# Fitting a minibinder to a DUF6878 domain

The site on this DUF6878 domain-containing protein from Sphingomonadales posed a mixed chemical problem. Exposed phenylalanines offered an oily surface, while nearby aspartates and glutamates needed water or polar partners. A 94-residue minibinder had to accommodate both.

Target: MTNPPFVPAFDMTAFLARQAEFDKRASEIFPVNKAAVLSVLARAGITLVTVRFDGGGDSGQIEEIDARSGESSADLPDTSVEIARCEFHDEEVRHVTVPLPEAIEAMCYDLLESKHGGWENNEGGYGEFTFDVAAGTIVFDFNYRIERSENHYHEL

Starting binder: MPFPHIDLSGVKSPDDAFSIVENLPPEDILALLPDGKPRNPVYRQDVDLDDDPDGGVRVRLRIYPGPDSYRIVVIVRFPDGIEPRVPIRRPRRR

Predicted starting complex, target first:
Amino acid sequence: MTNPPFVPAFDMTAFLARQAEFDKRASEIFPVNKAAVLSVLARAGITLVTVRFDGGGDSGQIEEIDARSGESSADLPDTSVEIARCEFHDEEVRHVTVPLPEAIEAMCYDLLESKHGGWENNEGGYGEFTFDVAAGTIVFDFNYRIERSENHYHEL
Amino acid sequence: MPFPHIDLSGVKSPDDAFSIVENLPPEDILALLPDGKPRNPVYRQDVDLDDDPDGGVRVRLRIYPGPDSYRIVVIVRFPDGIEPRVPIRRPRRR
């Protein structure tokens, strides 16, 4: 006689372990996506991409993507790039081909969630990413908003 | 007129909430988002997984729209105050 099926209680520890594995996979795919995006930008003659974001009040999104070729403003090329993607319940990394702006946004949202999850909430945060193609770097400049109160008392 | 919402009434664990959200068609999710300005409104919903509001597990659902994609963030608040976040990103059109 086999054991009866069991109905597991909610396992908080197992959930947190899966979260940790998800975070690890996200960190492992970042360099792959960085290399892919910078390579496409380099081939297009783009030297700098700036991505501005703003969040707070339970709202938040990327507001602007600006590209430059040297000192001149440029459009992002109308091209696609293959990136790695891994979602929380995926057992393995998937490779998908997406438009270049979507890939840039995905990387930035992934970094926002990884480094400053909750940037959309309460006072929130804002800032920008700078992709420097020649240097091969992404600089992530993030600012939390701080709310302070100043009391003024009046007896009328 | 009824307002659209995601039915979370049967959720017993965070995995139930993920399953529901991950299996919704994009059209159904987009219908939850009101027509908006460039900075789009968010969809939000919370559900408690037990009867203990001070020490229970709470699932918080947030959907952040955007011009090219939307992001679903499932936030699980545990009784000890740890609050992991799981983002799910989808294109707005296919």
């Amino acid at each position: 006689m086999t054991n009866p099926p069991f109905v597991p209680a909610f396992d908080m520890t197992a959930f947190l372990a899966r979260q940790a594995e998800f975070d690890k996979r996200a960190s492992e795919i970042f360099p792959v996506n960085k290399a892919a995006v910078l390579s496409v930008l380099a081939r297009a003659g783009i030297t700098l991409v700036t991505v501005r974001f703003d969040g707070g009040g339970d709202s938040g999104q990327i507001e602007e993507i600006d590209a430059r070729s040297g000192e001149s403003s440029a459009d992002l090329p109308d091209t696609s790039v293959e990136i790695a993607r891994c979602e929380f319940h995926d057992e393995e990394v998937r490779h998908v081909t997406v438009p270049l702006p979507e890939a840039i946004e995905a990387m930035c949202y992934d970094l926002l969630e990884s480094k400053h999850g909750g940037w959309e909430n309460n006072e929130g945060g804002y800032g920008e990413f700078t992709f420097d193609v020649a240097a091969g770097t992404i600089v992530f400049d993030f600012n939390y908003r701080i709310e302070r109160s100043e009391n003024h008392y009046h007896e009328l | 007129m009824p307002f659209p919402h995601i039915d979370l009434s049967g959720v017993k664990s965070p995995d139930d909430a993920f399953s529901i959200v991950e299996n919704l068609p994009p059209e159904d999710i987009l219908a939850l988002l009101p027509d908006g300005k460039p900075r789009n409104p968010v969809y939000r919903q919370d559900v408690d997984l037990d009867d203990d509001p001070d020490g229970g597990v709470r699932v918080r659902l947030r959907i952040y729209p955007g011009p090219d994609s939307y992001r679903i963030v499932v936030i699980v608040r545990f009784p000890d105050g740890i609050e992991p976040r799981v983002p799910i990103r989808r294109p707005r059109r296919r």

All structures and binding outcomes here were computed, and none was measured. Mutations were made in the binder, and each variant was built from and compared with the working design, the best found so far.

## 1. Ile75 to Asp

Ile75, in the binder's third strand, had no steady contact with the target. The Asp75 variant was predicted to bind far worse, and no reliable complex emerged. Contacts did not explain this, but a charge replacing a hydrophobic strand residue may have disturbed the binder's fold.

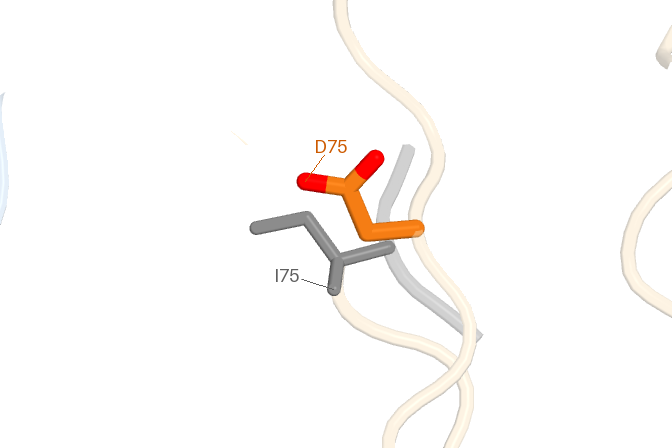
Ile75 to Asp, overlaid on the earlier pose, with the old side chain gray, the new one orange and no target residues (blue elsewhere) close enough to draw. These views use one predicted model apiece and draw its polar contacts as dashes; the description keeps to bonds found in a majority of the models.

## 2. Ile82 to Val

Ile82, in a loop, only grazed the target's Leu16. With valine, predicted binding deteriorated. The variant could not be placed on the target with confidence, a result that so light a contact hardly explained.

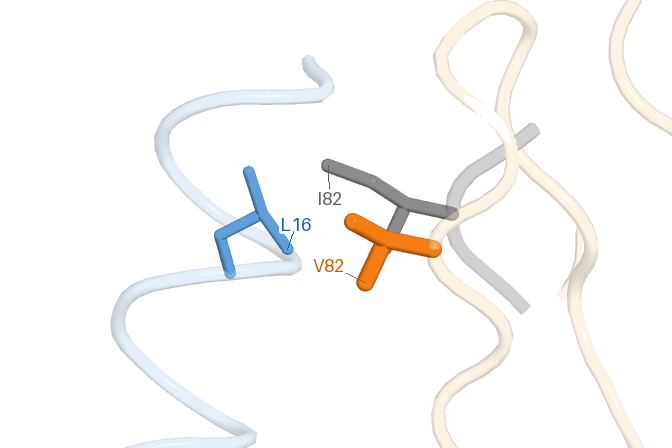
Ile82 to Val, with target Leu16.

## 3. Arg44 to Asn and Pro84 to Trp

Arg44, in the first strand, formed a salt bridge with the target's Asp58, and the loop residue Pro84 rested against target Phe15 and Leu16. The modelled interaction was essentially unaffected, and neither mutation was kept. Asn44 hydrogen-bonded to Asp58, while Trp84 met target Phe15, Gln19 and Phe88. Added packing may have offset a lost salt bridge, or both changes may have been neutral.

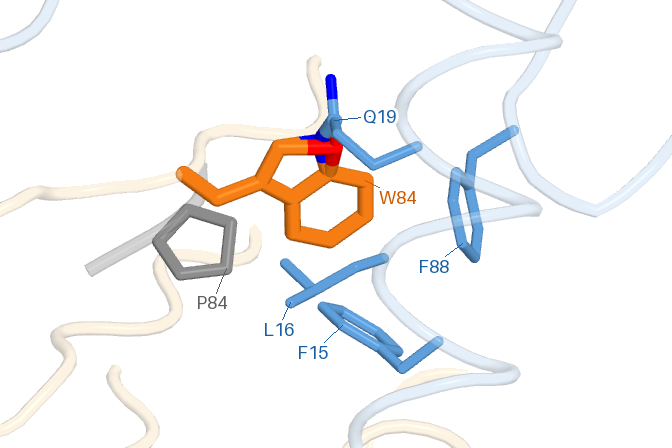
Pro84 to Trp, with target Phe15, Leu16, Gln19 and Phe88.

## 4. Arg85 to Met

Arg85, in the fourth strand, formed salt bridges with the target's Glu113 and Glu120 and hydrogen-bonded to its Asn121. The methionine variant seemed, in the predictions, to bind far less strongly, and it had no dependable pose. Methionine is long but uncharged, so it probably left those carboxylates without a partner.

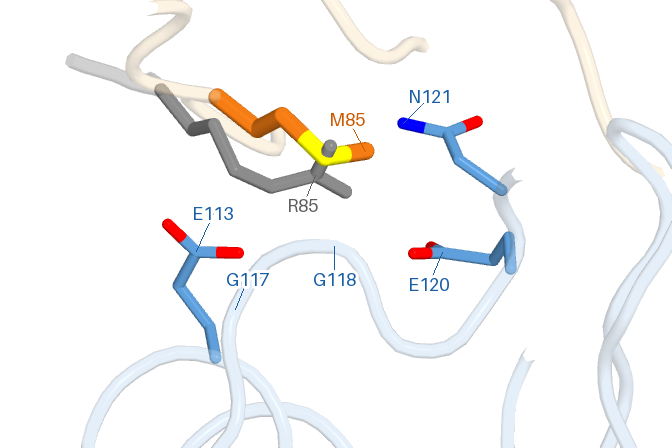
Arg85 to Met, with target Glu113, Glu120 and Asn121.

## 5. Arg62 to Lys and Asp68 to Arg

Arg62, in the second strand, paired with the target's Asp58, while the loop residue Asp68 sat near the like charge of target Glu105. This variant was predicted to bind better and became the working design. Lys62 kept the salt bridge and added a hydrogen bond to target Asn121, and Arg68 formed a salt bridge with Glu105. Turning repulsion into attraction was a plausible cause, though neither mutation was tested alone.

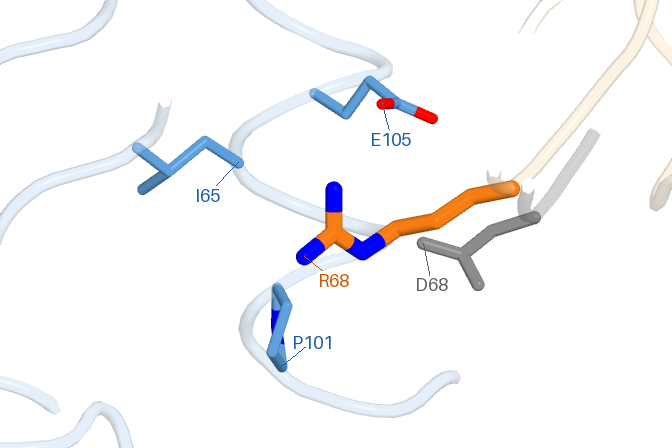
Asp68 to Arg, with target Ile65, Pro101 and Glu105.

## 6. Val86 to Ile

Val86, in the fourth strand, leaned on the target's Phe88. With isoleucine, computed binding improved, and the mutation was carried forward. Ile86 reached target Phe15 and Gln19 as well as Phe88. Its extra carbon probably filled space between them while preserving the branched shape that suits a strand.

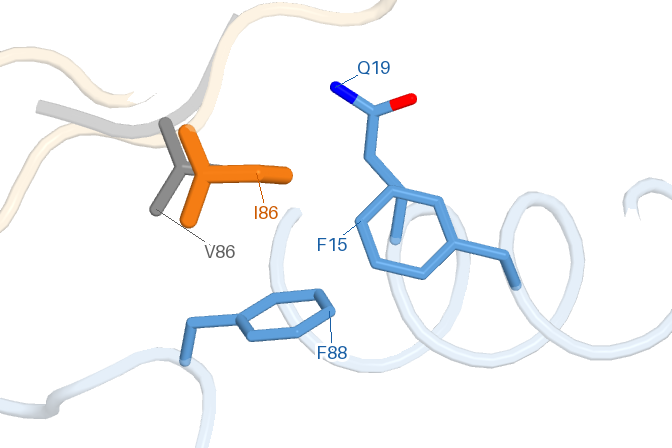
Val86 to Ile, with target Phe15, Gln19 and Phe88.

## 7. Asp15 to Lys and Arg71 to Pro

Asp15, in the first helix, paired with the target's Arg18. Arg71, in the third strand, engaged target Glu120, Tyr109 and the backbone of Gly60. The predicted interaction suffered severely, leaving no credible complex. Lysine could have repelled Arg18, while proline removed a charge and a backbone hydrogen-bond donor from the strand. Either might have been responsible.

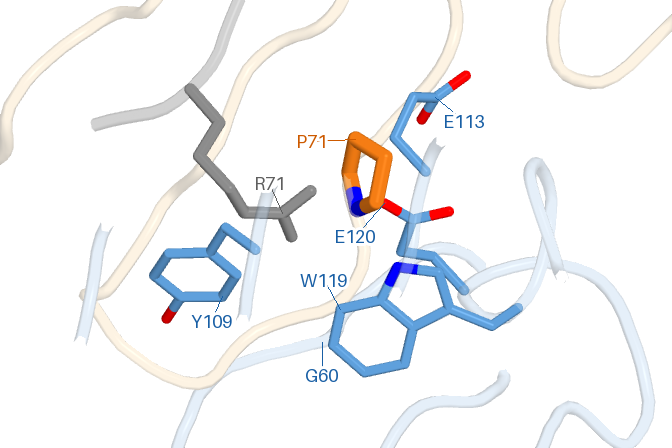
Arg71 to Pro, overlaid on the earlier pose, with target Gly60, Tyr109 and Glu120.

## 8. Arg85 to Val

Arg85 still bridged the target's Glu113 and Glu120. The valine variant appeared much weaker in the model. Val85 only brushed target Gln19 and Glu113, and the neighbouring binder residues Ile86 and Pro87 lost contact with target Phe15 and Phe22, respectively. As with methionine, the missing charge was a likely cause.

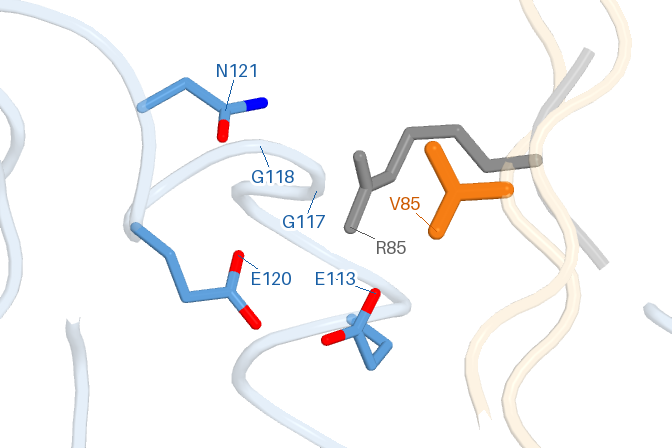
Arg85 to Val, with target Glu113, Gly117 and Glu120.

## 9. Ser69 to Leu

Ser69, in the third strand, hydrogen-bonded to the target's Glu105. The Leu69 variant was expected to bind about as well and was not adopted. Leucine lay against target Glu102, Glu105, Ala106 and Tyr109, apparently trading a hydrogen bond for packing of similar value.

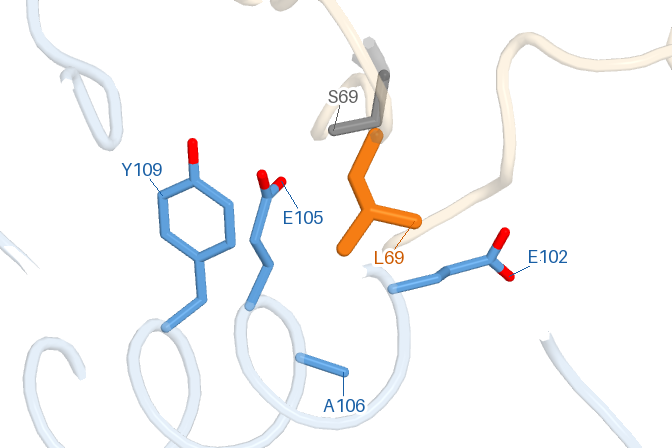
Ser69 to Leu, with target Glu102, Glu105, Ala106 and Tyr109.

## 10. Lys62 to Ala

Lys62 held the target's Asp58 by a salt bridge and its Asn121 by a hydrogen bond. With alanine, predicted binding declined. Ala62 made no lasting contact, and binder Tyr64 exchanged its hydrogen bond to Asp58 for one to Asn121. This loop seemed to need a long, positive partner, as arginine and lysine had been.

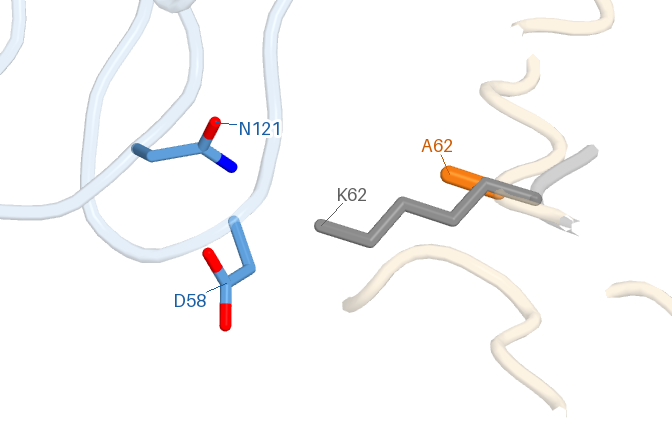
Lys62 to Ala, with target Asp58 and Asn121.

## 11. Arg68 to Asn

Arg68 formed a salt bridge with the target's Glu105. The computed interaction suffered with asparagine. Asn68 still hydrogen-bonded to Glu105, which suggested that a neutral polar group could not match a positive charge here.

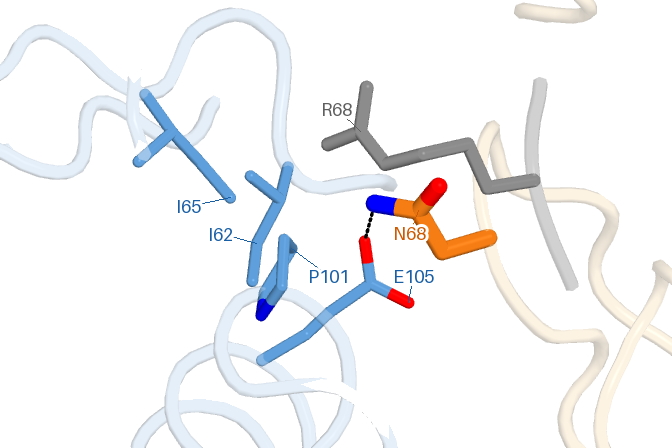
Arg68 to Asn, with target Pro101 and Glu105.

## 12. Pro67 to Asn and Pro87 to Arg

Pro67, in a loop, touched the target's Gln61, and Pro87, in the fourth strand, nestled against target Phe22 and Glu113. Modelling indicated that this variant bound far less strongly, with no trustworthy placement. Losing either proline could have loosened the backbone, and arginine may have fitted poorly beside Phe22, but the effects could not be separated.

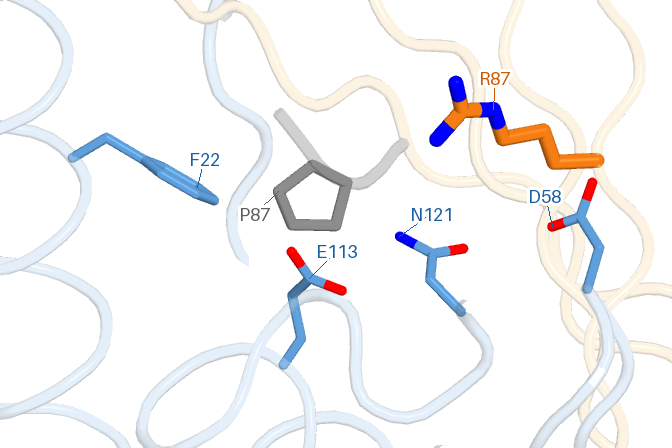
Pro87 to Arg, overlaid on the earlier pose, with target Phe22 and Glu113.

## 13. Val42 to Ile

Val42, in a loop, lay against the target's Asp58. The Ile42 variant was predicted to bind about equally well, so valine stayed. Isoleucine touched the same aspartate, which presumably offered little to an extra nonpolar carbon.

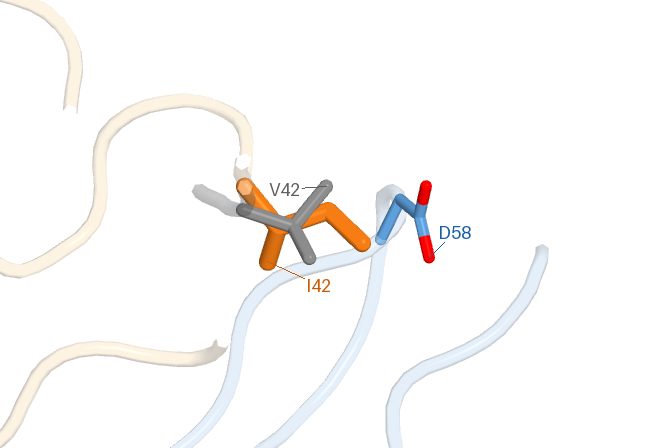
Val42 to Ile, with target Asp58.

## 14. Gly66 to Ala

Gly66, in a loop, made glancing contact with the target's Gln61. With alanine, modelled binding deteriorated. Ala66 gained contact with target Tyr109, so the contacts did not account for the decline. The loop may have needed a backbone shape that glycine adopts more easily.

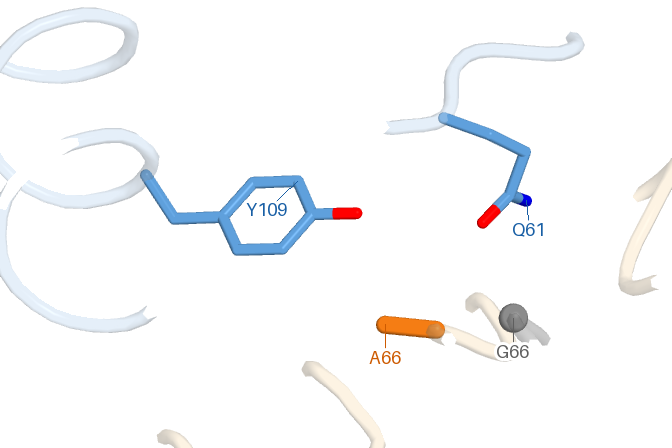
Gly66 to Ala, with target Gln61 and Tyr109.

## 15. Arg85 to Asn

Arg85 paired with the target's Glu113 and Glu120 and rested on its Gly117. The predicted interaction suffered heavily with asparagine. Asn85 only skimmed target Glu113, Gly117, Gly118 and Asn121. Polarity alone apparently sufficed no more than methionine's length or valine's branching, as none supplied a positive charge.

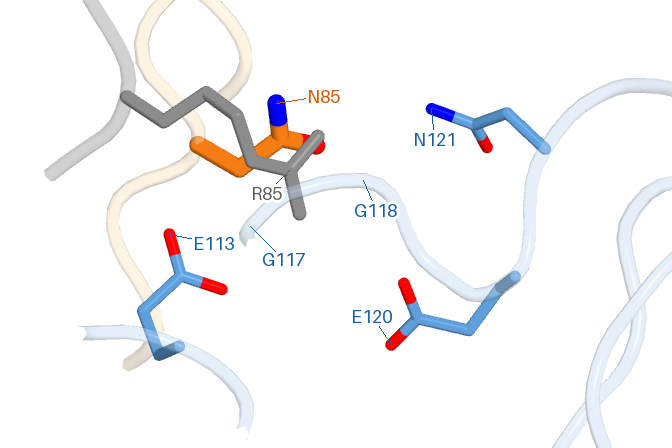
Arg85 to Asn, with target Glu113, Gly117, Gly118, Glu120 and Asn121.

## 16. Pro41 to Val

Pro41, in a loop, sat against the target's Asp58. The valine variant seemed far weaker in the calculations. Val41 merely grazed target Ser59, and binder Arg68 and Arg71 lost their salt bridges to target Glu105 and Glu120, respectively, as other pairings formed. Such distant changes suggested that the proline had helped set how the binder sat.

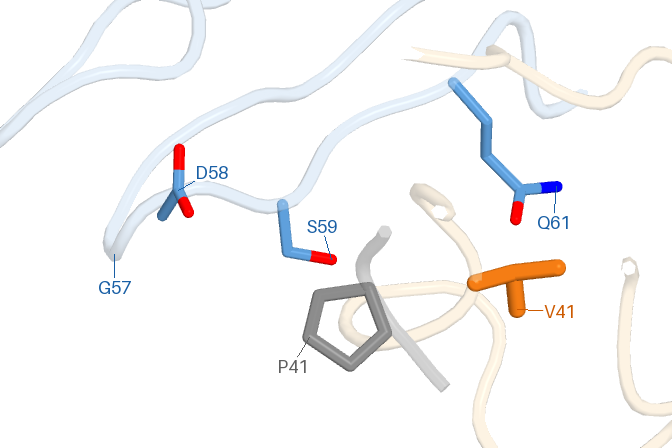
Pro41 to Val, with target Asp58, Ser59 and Gln61.

## 17. Phe18 to Val

Phe18, in the first helix, contacted the target's Phe15 and Phe88. The Val18 variant was predicted to bind better and became the working design. Valine kept both contacts and added target His89. Binder Asp15 also gained a hydrogen bond to His89, and binder Glu22 one to the backbone of Phe88. The smaller side chain may have let the helix settle closer.

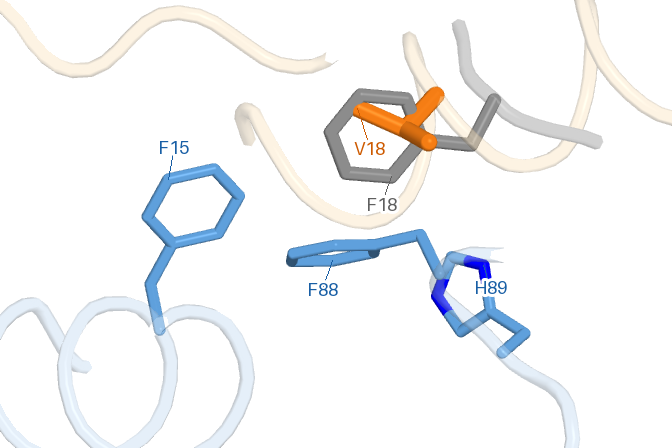
Phe18 to Val, with target Phe15, Phe88 and His89.

## What the predictions favor

The best design combined Phe18 to Val, Arg62 to Lys, Asp68 to Arg and Val86 to Ile. Its interface was modelled with confidence, and its predicted binding was far better than that of the starting binder.

Final binder: MPFPHIDLSGVKSPDDAVSIVENLPPEDILALLPDGKPRNPVYRQDVDLDDDPDGGVRVRLKIYPGPRSYRIVVIVRFPDGIEPRIPIRRPRRR

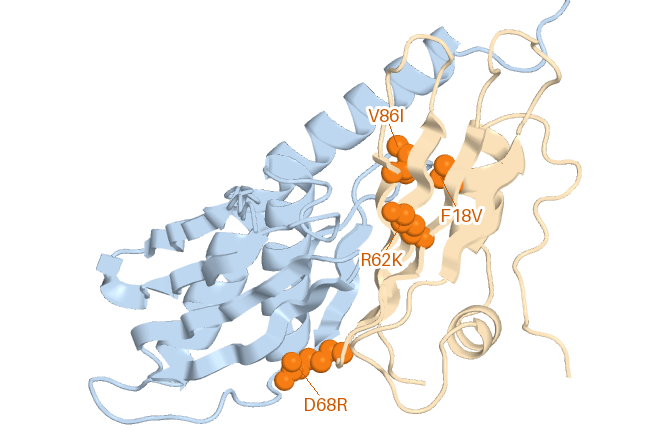
The final complex, with the target pale blue, the binder pale orange and the mutated side chains as orange spheres.

The predictions favored long, positive side chains facing the target's acids. The clearest case was binder Arg85, between target Glu113 and Glu120, where every replacement tried was very costly. Binder Lys62 suited target Asp58, and binder Arg68 suited target Glu105. Binder Arg71 also paired with Glu120, although it was never changed alone.

Around the target's Phe15 and Phe88, fit appeared to matter more than bulk, with valine preferred at binder position 18 and isoleucine at 86. Larger nonpolar side chains at binder positions 42 and 69, beside target acids, brought no predicted gain.

The changes to avoid were removing those positive charges, putting a charge at binder Ile75, shortening binder Ile82, and replacing binder Pro41 or Gly66. These four residues touched the target little or not at all, but may have held the binder in the shape that this site favored.